The target is Gp63 from Naesvirus.

Target sequence: MSFAIQLIKARNARAWSAPELSRRAGVRHSLIYDFEADKRLPNLKTLLRLADALGVTLDWLCGRSSE

Starting nanobody, numbered sequentially along the chain: EVQLVESGGGQVETGGSLRLSCQASGSTFTITAWAWFRQRPGKEREFVATIDNIDGETTYGSSVKGRFTISRDNAKSTVYLQMNSLKPEDTAVYYCYAALKNGGSWGQGTQVTVSS

Here is the predicted structure of the unmutated complex.
């Protein structure tokens, strides 16, 4: 499962807009748009911020773990 | 690799409907999810809808929820997007995306134009 799809799923499960995820994770919303459009991948620091804000594991968010 | 071909785009009046299709060539057992994205004029590419290929779970962007429906036909290696109650704001190039184990594959895009 691609990171873009997992990020979209996690954000929508919390009923957050992309700007809301941006505020909660401390990540610029232009980067949120890029990640969700599969234009680029986050660096490790950004990945950790997203996982912590969304309450998901890194394995799940990166598409390595099935739930 | 997986090749994706979209069809069903075109011009329609406000309030109308269109159905997009996207067919994959290659192995359907490697596609874990389907998605539709769109790029509106002057805007970044944005998420529209996704369907998990195994269990059929769907997720929609807030601007299309209730109006668009994603579905798939595994026997035909095809994903669909039924677009109802179309608005001029839905005018965009629509892209099919197939999620694979390690990233994904994109279609070439199909134009949807909604006139007033």
């Amino acid at each position: 499962m691609s990171f873009a799809i997992q990020l979209i799923k996690a954000r929508n499960a919390r009923a957050w807009s992309a700007p809301e995820l941006s505020r909660r994770a401390g990540v610029r919303h232009s980067l949120i748009y890029d990640f969700e459009a599969d234009k680029r991948l986050p660096n490790l620091k950004t990945l950790l911020r997203l996982a912590d804000a969304l309450g998901v594991t890194l394995d799940w968010l990166c598409g390595r773990s099935s739930e | 690799e997986v090749q994706l071909v979209e069809s069903g785009g075109g011009q329609v009046e406000t309030g109308g409907s269109l159905r997009l299709s996207c067919q994959a060539s290659g192995s359907t057992f490697t596609i874990t999810a389907w998605a539709w994205f769109r790029q509106r004029p002057g805007k970044e590419r944005e998420f529209v809808a996704t369907i998990d290929n195994i269990d059929g779970e769907t997720t929609y962007g807030s601007s299309v929820k209730g109006r668009f429906t994603i579905s798939r036909d595994n026997a035909k290696s095809t994903v669909y997007l039924q677009m109802n109650s179309l608005k001029p704001e839905d005018t965009a190039v629509y892209y099919c995306y197939a999620a694979l184990k390690n990233g994904g594959s994109w279609g070439q895009g199909t134009q949807v134009t909604v006139s007033s």

All structures and binding outcomes here are predictions from computer-built interfaces, not measurements.

## Position 100

Which binds more strongly, the starting sequence or a candidate changing leucine 100 to glycine? They are predicted to be equivalent, so the parent sequence stays. In the binder's CDR3 loop, both residues only graze the target's Met1 and Ser2, suggesting that the leucine side chain contributes little.

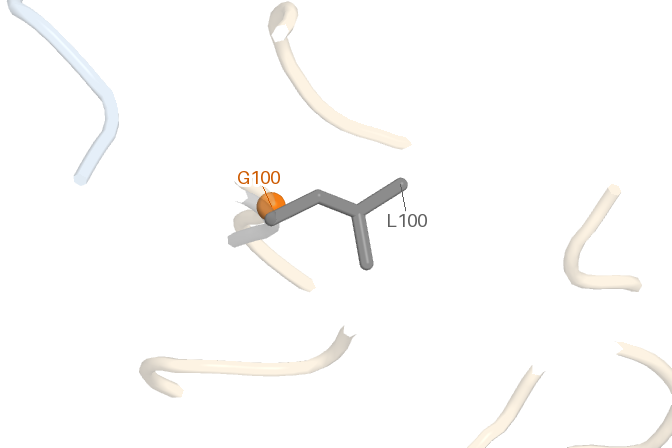
Leucine 100 to glycine, with no target residue near enough to draw; close-ups show old side chains gray, new ones orange and target residues blue. These views use one predicted model apiece and draw its polar contacts as dashes; the discussion ignores those that don't recur across predictions.

## Position 97

Does changing tyrosine 97 to glutamine make the binder stickier? No, it is predicted to be less sticky and is dropped. This CDR3 tyrosine hydrogen-bonds to the target's Ser2 and Asp38 and rests against both and Ile5. The candidate cannot be placed reliably on the target. Glutamine can form hydrogen bonds, but probably cannot replace the ring's broad surface.

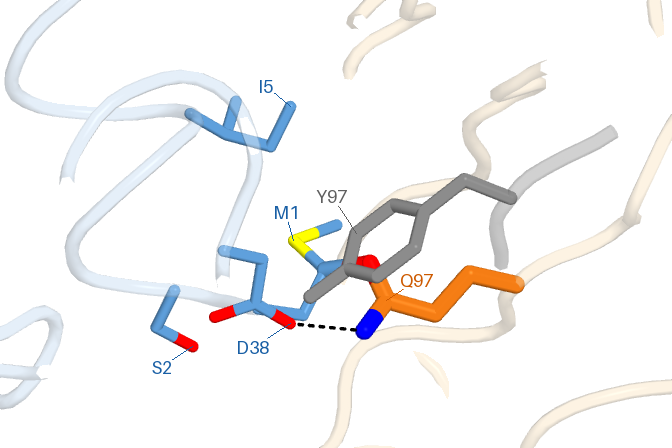
Tyrosine 97 to glutamine, beside target Met1, Ser2, Ile5 and Asp38.

## Positions 52, 59 and 99

Is a candidate changing aspartate 52 to tyrosine, threonine 59 to arginine and alanine 99 to glutamate worth making for tighter binding? No, it is expected to bind worse, and the parent sequence stays. In CDR2, Asp52 forms a salt bridge with the target's Lys9 and Thr59 touches Asn12, while Ala99 of CDR3 skims Met1, Ser2 and Ile5. The candidate's placement is uncertain. Losing the salt bridge may hurt, but no single replacement can be blamed.

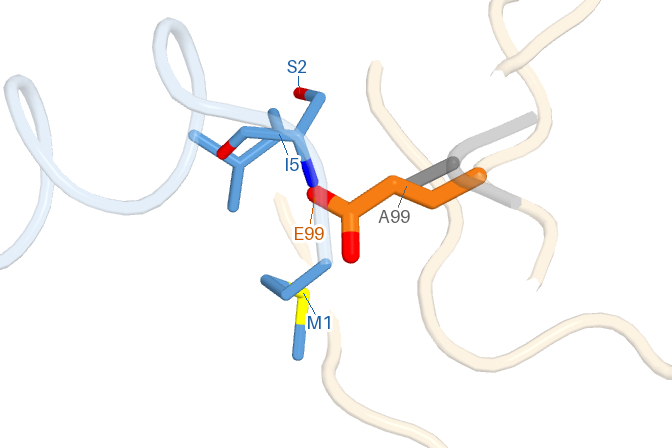
Alanine 99 to glutamate, overlaid on the parent's pose, near target Met1, Ser2 and Ile5.

## Positions 50 and 97

Does changing threonine 50 to asparagine and tyrosine 97 to histidine improve binding? No, the prediction is a regression, and neither is kept. Thr50 of CDR2 only brushes the target's Ile5, so losing the well-connected tyrosine is the likelier cause. No dependable binding geometry emerges to confirm this.

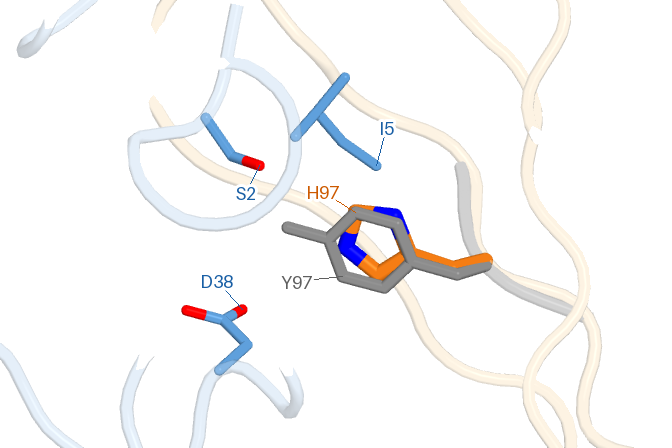
Tyrosine 97 to histidine, overlaid on the parent's pose, near target Ser2, Ile5 and Asp38.

## Positions 32 and 59

Does changing threonine 32 to glutamate and threonine 59 to isoleucine damage the interface? No, predicted binding benefits greatly, and this candidate becomes the parent sequence. Glu32 in CDR1 keeps threonine's contact with the target's Met1 and adds a hydrogen bond to its backbone. The larger, nonpolar Ile59 reaches Lys9 as well as Asn12. Elsewhere, the binder's Lys101 gains a backbone-to-backbone hydrogen bond with Met1, while its Phe37 leaves Ile8. Either replacement could contribute.

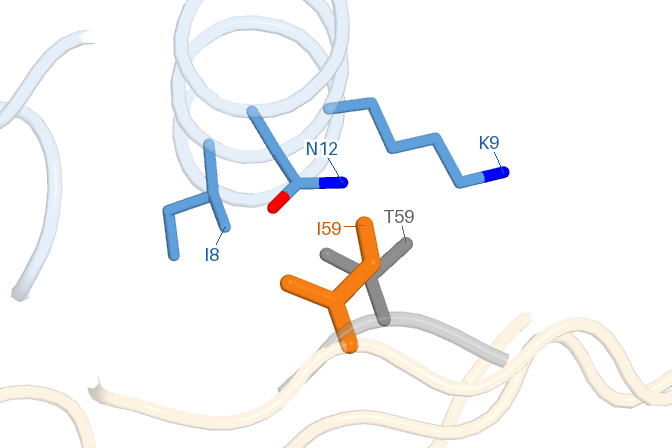
Threonine 59 to isoleucine, beside target Ile8, Lys9 and Asn12.

## Position 104

Does changing glycine 104 to lysine do anything to binding? Yes, it strengthens predicted binding and joins the parent sequence. This CDR3 glycine offers only a backbone hydrogen bond to the target's Asp38. Lysine lies against that residue and forms a salt bridge with it, so charge pairing plausibly explains the gain. The binder's Glu44 also pairs with Lys39, and its Arg45 engages Ala37 and Lys39, although its Phe37 and Trp106 lose their respective contacts with Glu36 and Ala37.

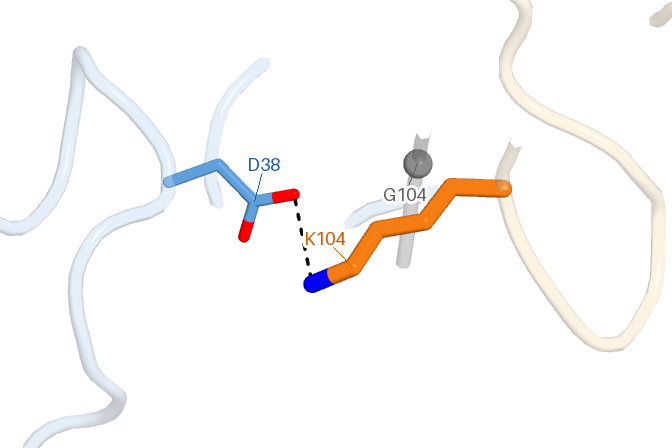
Glycine 104 to lysine, beside target Asp38.

## Positions 50, 59 and 101

Which binds more strongly, the parent sequence or a candidate changing threonine 50 to leucine, isoleucine 59 to threonine and lysine 101 to arginine? The candidate is predicted to be stronger and becomes the parent. Where threonine hardly reaches the target's Ile5, Leu50 nestles against Ile5, Ile8 and Lys9. Thr59 gives up Ile8 and Lys9 but keeps Asn12, and Arg101 in CDR3 loses the backbone bond to Met1.

The binder's Ala33 gains Ile5 and its Phe37 regains Ile8 and Glu36, while the newly acquired contacts of its Glu44 and Arg45 disappear. Better burial of the target's two isoleucines may outweigh the losses, though leucine's effect is not isolated.

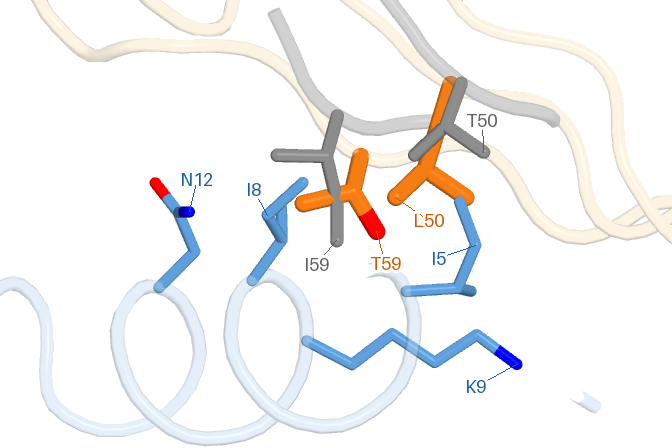
Isoleucine 59 to threonine and threonine 50 to leucine, beside target Ile5, Ile8, Lys9 and Asn12.

## Position 57

Does changing glutamate 57 to aspartate make the binder stickier? No, it is modelled as about equally sticky and is not kept. This shortens a CDR2 side chain while preserving its charge, and neither version makes lasting contact with the target.

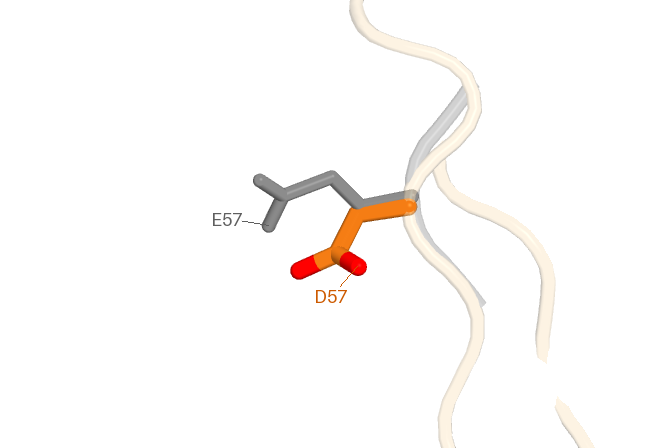
Glutamate 57 to aspartate, with no target residue near enough to draw.

## Positions 30, 52 and 57

Is a candidate changing threonine 30 to serine, aspartate 52 to glutamate and glutamate 57 to aspartate worth making? Probably not, since predicted binding is unchanged, and the parent sequence stays. Positions 30, in CDR1, and 57 remain off the interface. The longer Glu52 keeps the salt bridge to the target's Lys9 and also reaches Met1, while the binder's Ala99 gains Ile5. However, Glu32 loses its hydrogen bond to Met1, Ala33 leaves Ile5 and Leu50 leaves Ile8. These shifts may cancel out.

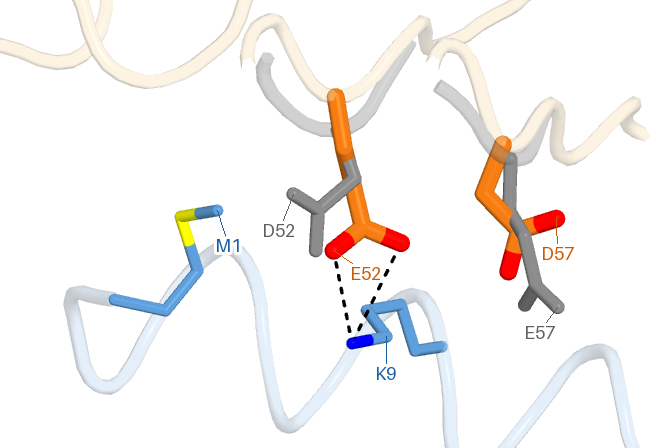
Aspartate 52 to glutamate and glutamate 57 to aspartate, with target Met1 and Lys9.

## Position 30

Is changing threonine 30 to serine alone an improvement? No, predicted binding is neither better nor worse, so threonine stays. The replacement removes a methyl group from a residue with no persistent hold on the target before or after.

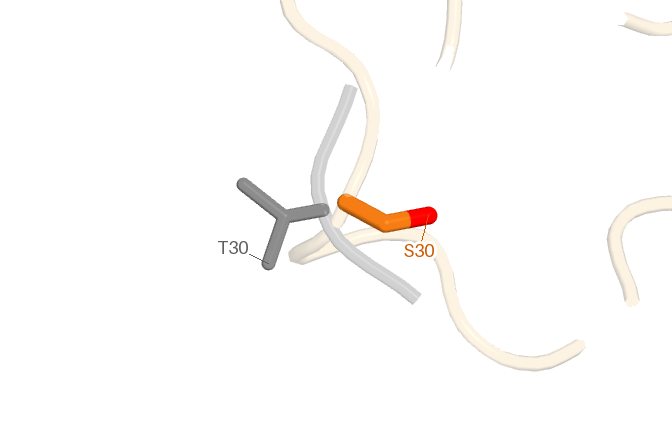
Threonine 30 to serine, with no target residue near enough to draw.

## Position 102

Does changing asparagine 102 to phenylalanine damage the interface? No, binding is expected to hold, but without a gain the parent sequence stays. Neither residue settles against the target at this CDR3 position, so the added ring apparently has no target surface to cover.

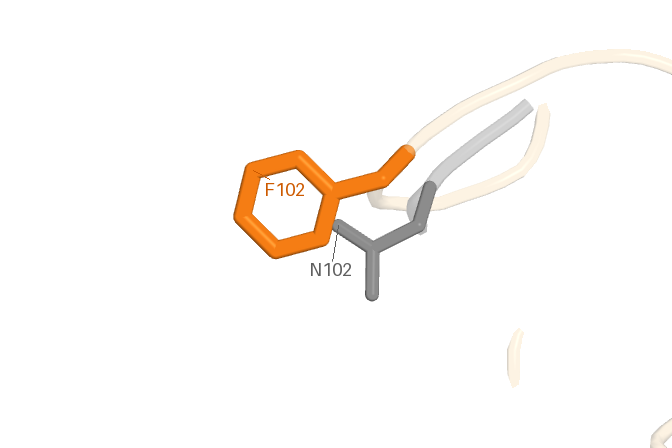
Asparagine 102 to phenylalanine, with no target residue near enough to draw.

## Positions 50, 97 and 99

Does changing leucine 50 to tyrosine, tyrosine 97 to serine and alanine 99 to serine affect binding? Yes, it sharply weakens predicted binding, and the candidate is dropped. Ala99 only skims the target's Ser2 and Ile5, but the other two residues are central. Serine is probably too small to span Ser2, Ile5 and Asp38 as Tyr97 does, and tyrosine may crowd Leu50's site against Ile5, Ile8 and Lys9. Without a trustworthy model of the complex, both explanations remain tentative.

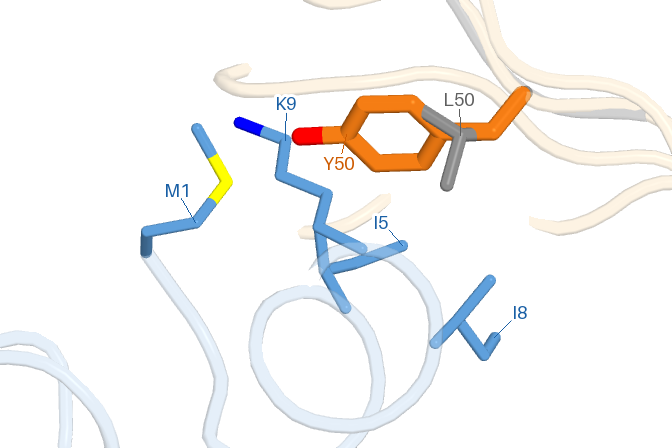
Leucine 50 to tyrosine, overlaid on the parent's pose, near target Met1, Ile5, Ile8 and Lys9.

## Positions 33, 54 and 59

Which binds more strongly, the parent sequence or a candidate changing alanine 33 to isoleucine, isoleucine 54 to proline and threonine 59 to asparagine? The parent is predicted to be far stronger and is retained. Ile33 in CDR1 touches the target's Met1 and Ile5, as alanine does. Pro54 in CDR2 loses a faint contact with Met1, and Asn59 trades firm contact with Asn12 for a light touch there and at Lys9. The binder's Glu32 also lets go of Met1 entirely. Extra bulk at 33 or a stiffened CDR2 backbone could be disturbing the fit.

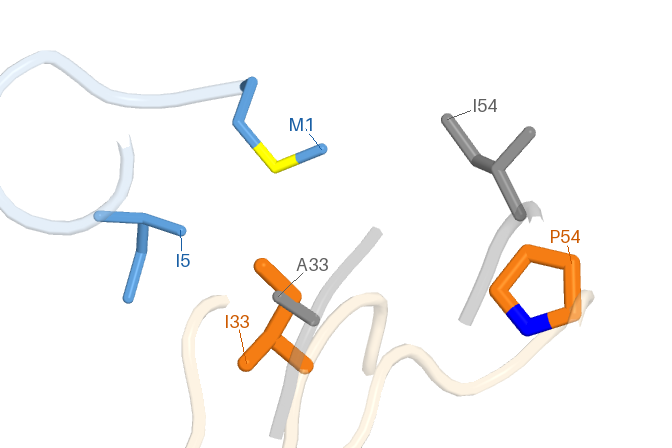
Alanine 33 to isoleucine and isoleucine 54 to proline, with target Met1 and Ile5.

## Positions 52 and 54

Does changing aspartate 52 to glutamate and isoleucine 54 to lysine make the binder stickier? No, predicted stickiness is about the same, and neither is kept. Glu52 again preserves the bridge to the target's Lys9 and reaches Met1, with the same losses at binder positions 32, 33 and 50. Lys54 finds no stable partner, suggesting that isoleucine's slight touch on Met1 is dispensable.

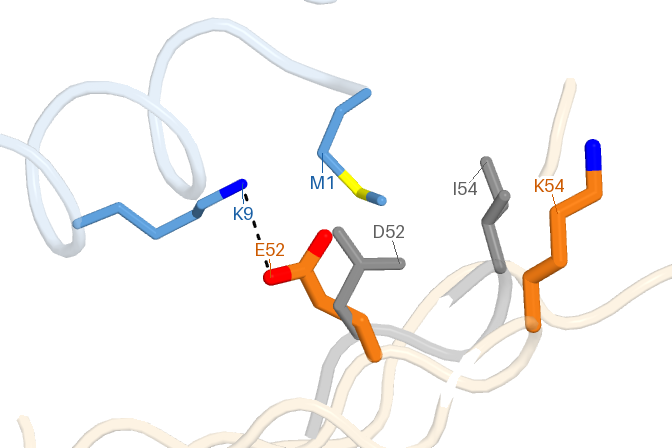
Aspartate 52 to glutamate and isoleucine 54 to lysine, with target Met1 and Lys9.

## Positions 32, 52 and 97

Is a candidate changing glutamate 32 to tryptophan, aspartate 52 to glutamate and tyrosine 97 to lysine worth making? No, it is expected to bind far worse and is dropped. Trp32 covers the target's Met1 and Ile5 but lacks glutamate's hydrogen bond, and Glu52 keeps the Lys9 bridge. Lys97 forms a salt bridge with Asp38 at the cost of tyrosine's hydrogen bonds and ring contacts. The binder's Ala33 also leaves Met1 and Ile5, and its Phe37 leaves Ile8. Since Glu52 is tolerated in other candidates, suspicion falls on positions 32 and 97.

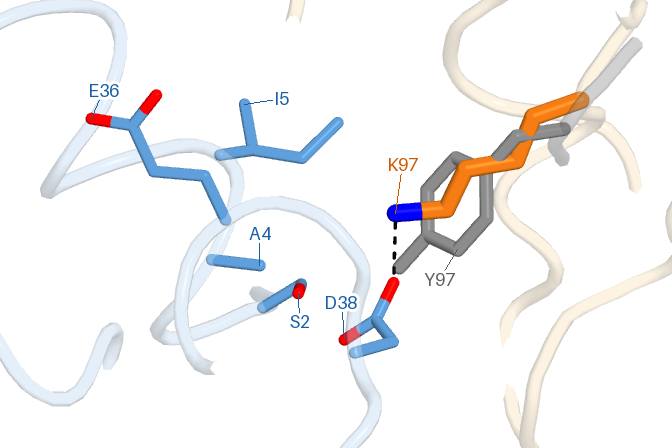
Tyrosine 97 to lysine, near target Ser2, Ala4, Ile5, Glu36 and Asp38.

## Positions 54 and 97

Does changing isoleucine 54 to arginine and tyrosine 97 to asparagine improve binding? No, a large regression is predicted, so the parent sequence stays. Arg54 swaps a light touch on the target's Met1 for contact with Ser66, while Asn97 keeps none of tyrosine's interactions. The binder's Phe37 also leaves Ile8, and its Asp52 sits less closely against Lys9. Given the earlier tolerance of lysine at 54, the missing tyrosine is the likelier cause.

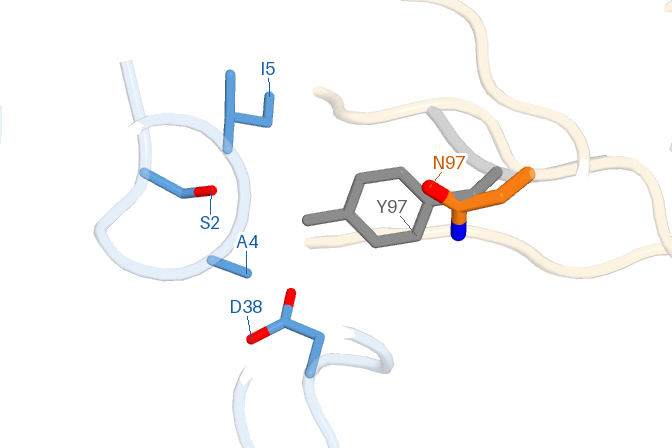
Tyrosine 97 to asparagine, near target Ser2, Ala4, Ile5 and Asp38.

## Positions 30 and 52

Does changing threonine 30 to serine and aspartate 52 to glutamate damage the interface? No, binding is predicted to hold level, and the parent sequence stays. Ser30 remains off the interface. Glu52 retains the target's Lys9 and adds Met1, and the binder's Ala99 gains Ile5, while Glu32, Ala33 and Leu50 each shed the same interaction as before. Position 52 seems to accept either acidic side chain.

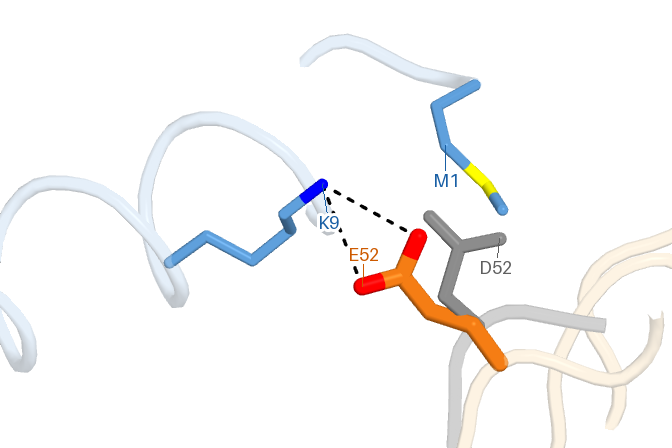
Aspartate 52 to glutamate, beside target Met1 and Lys9.

## What the predictions favor

The best design overall is the current parent sequence: EVQLVESGGGQVETGGSLRLSCQASGSTFTIEAWAWFRQRPGKEREFVALIDNIDGETTYGSSVKGRFTISRDNAKSTVYLQMNSLKPEDTAVYYCYAALRNGKSWGQGTQVTVSS

It differs from the start by Glu32, Leu50, Arg101 and Lys104, with threonine restored at 59. Its interface is confidently modelled, and it is predicted to bind far better than the starting nanobody.

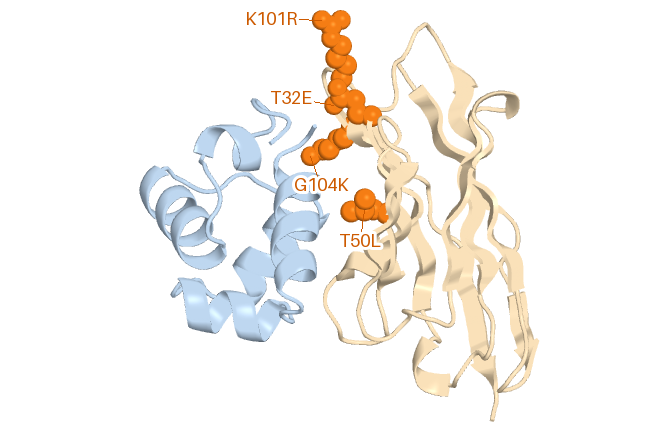
The final complex, with the target pale blue, the binder pale orange and side chains that differ from the start as orange spheres.

The predictions favor a nonpolar cover for the target's helical Ile5 and Ile8, supplied by the binder's Ala33, Phe37, Phe47, Leu50 and Tyr97. Tyrosine at 97 also hydrogen-bonds to Ser2 and Asp38, and every candidate that replaces it fares worse. Around this core, they favor complementary charges: lysine at 104 for the target's Asp38, and aspartate or glutamate at 52 for its Lys9. Glutamate at 32 against Met1 and threonine or isoleucine at 59 against Asn12 appear in the improved designs, though neither position is tested alone.

The replacements tried at 30, 57, 100 and 102 offer no predicted gain. The predictions argue against giving up Tyr97, even for a salt bridge. With less certainty, because these come in combinations, they also disfavor large aromatic residues at 32, 50 or 52, added bulk at 33 and proline at 54.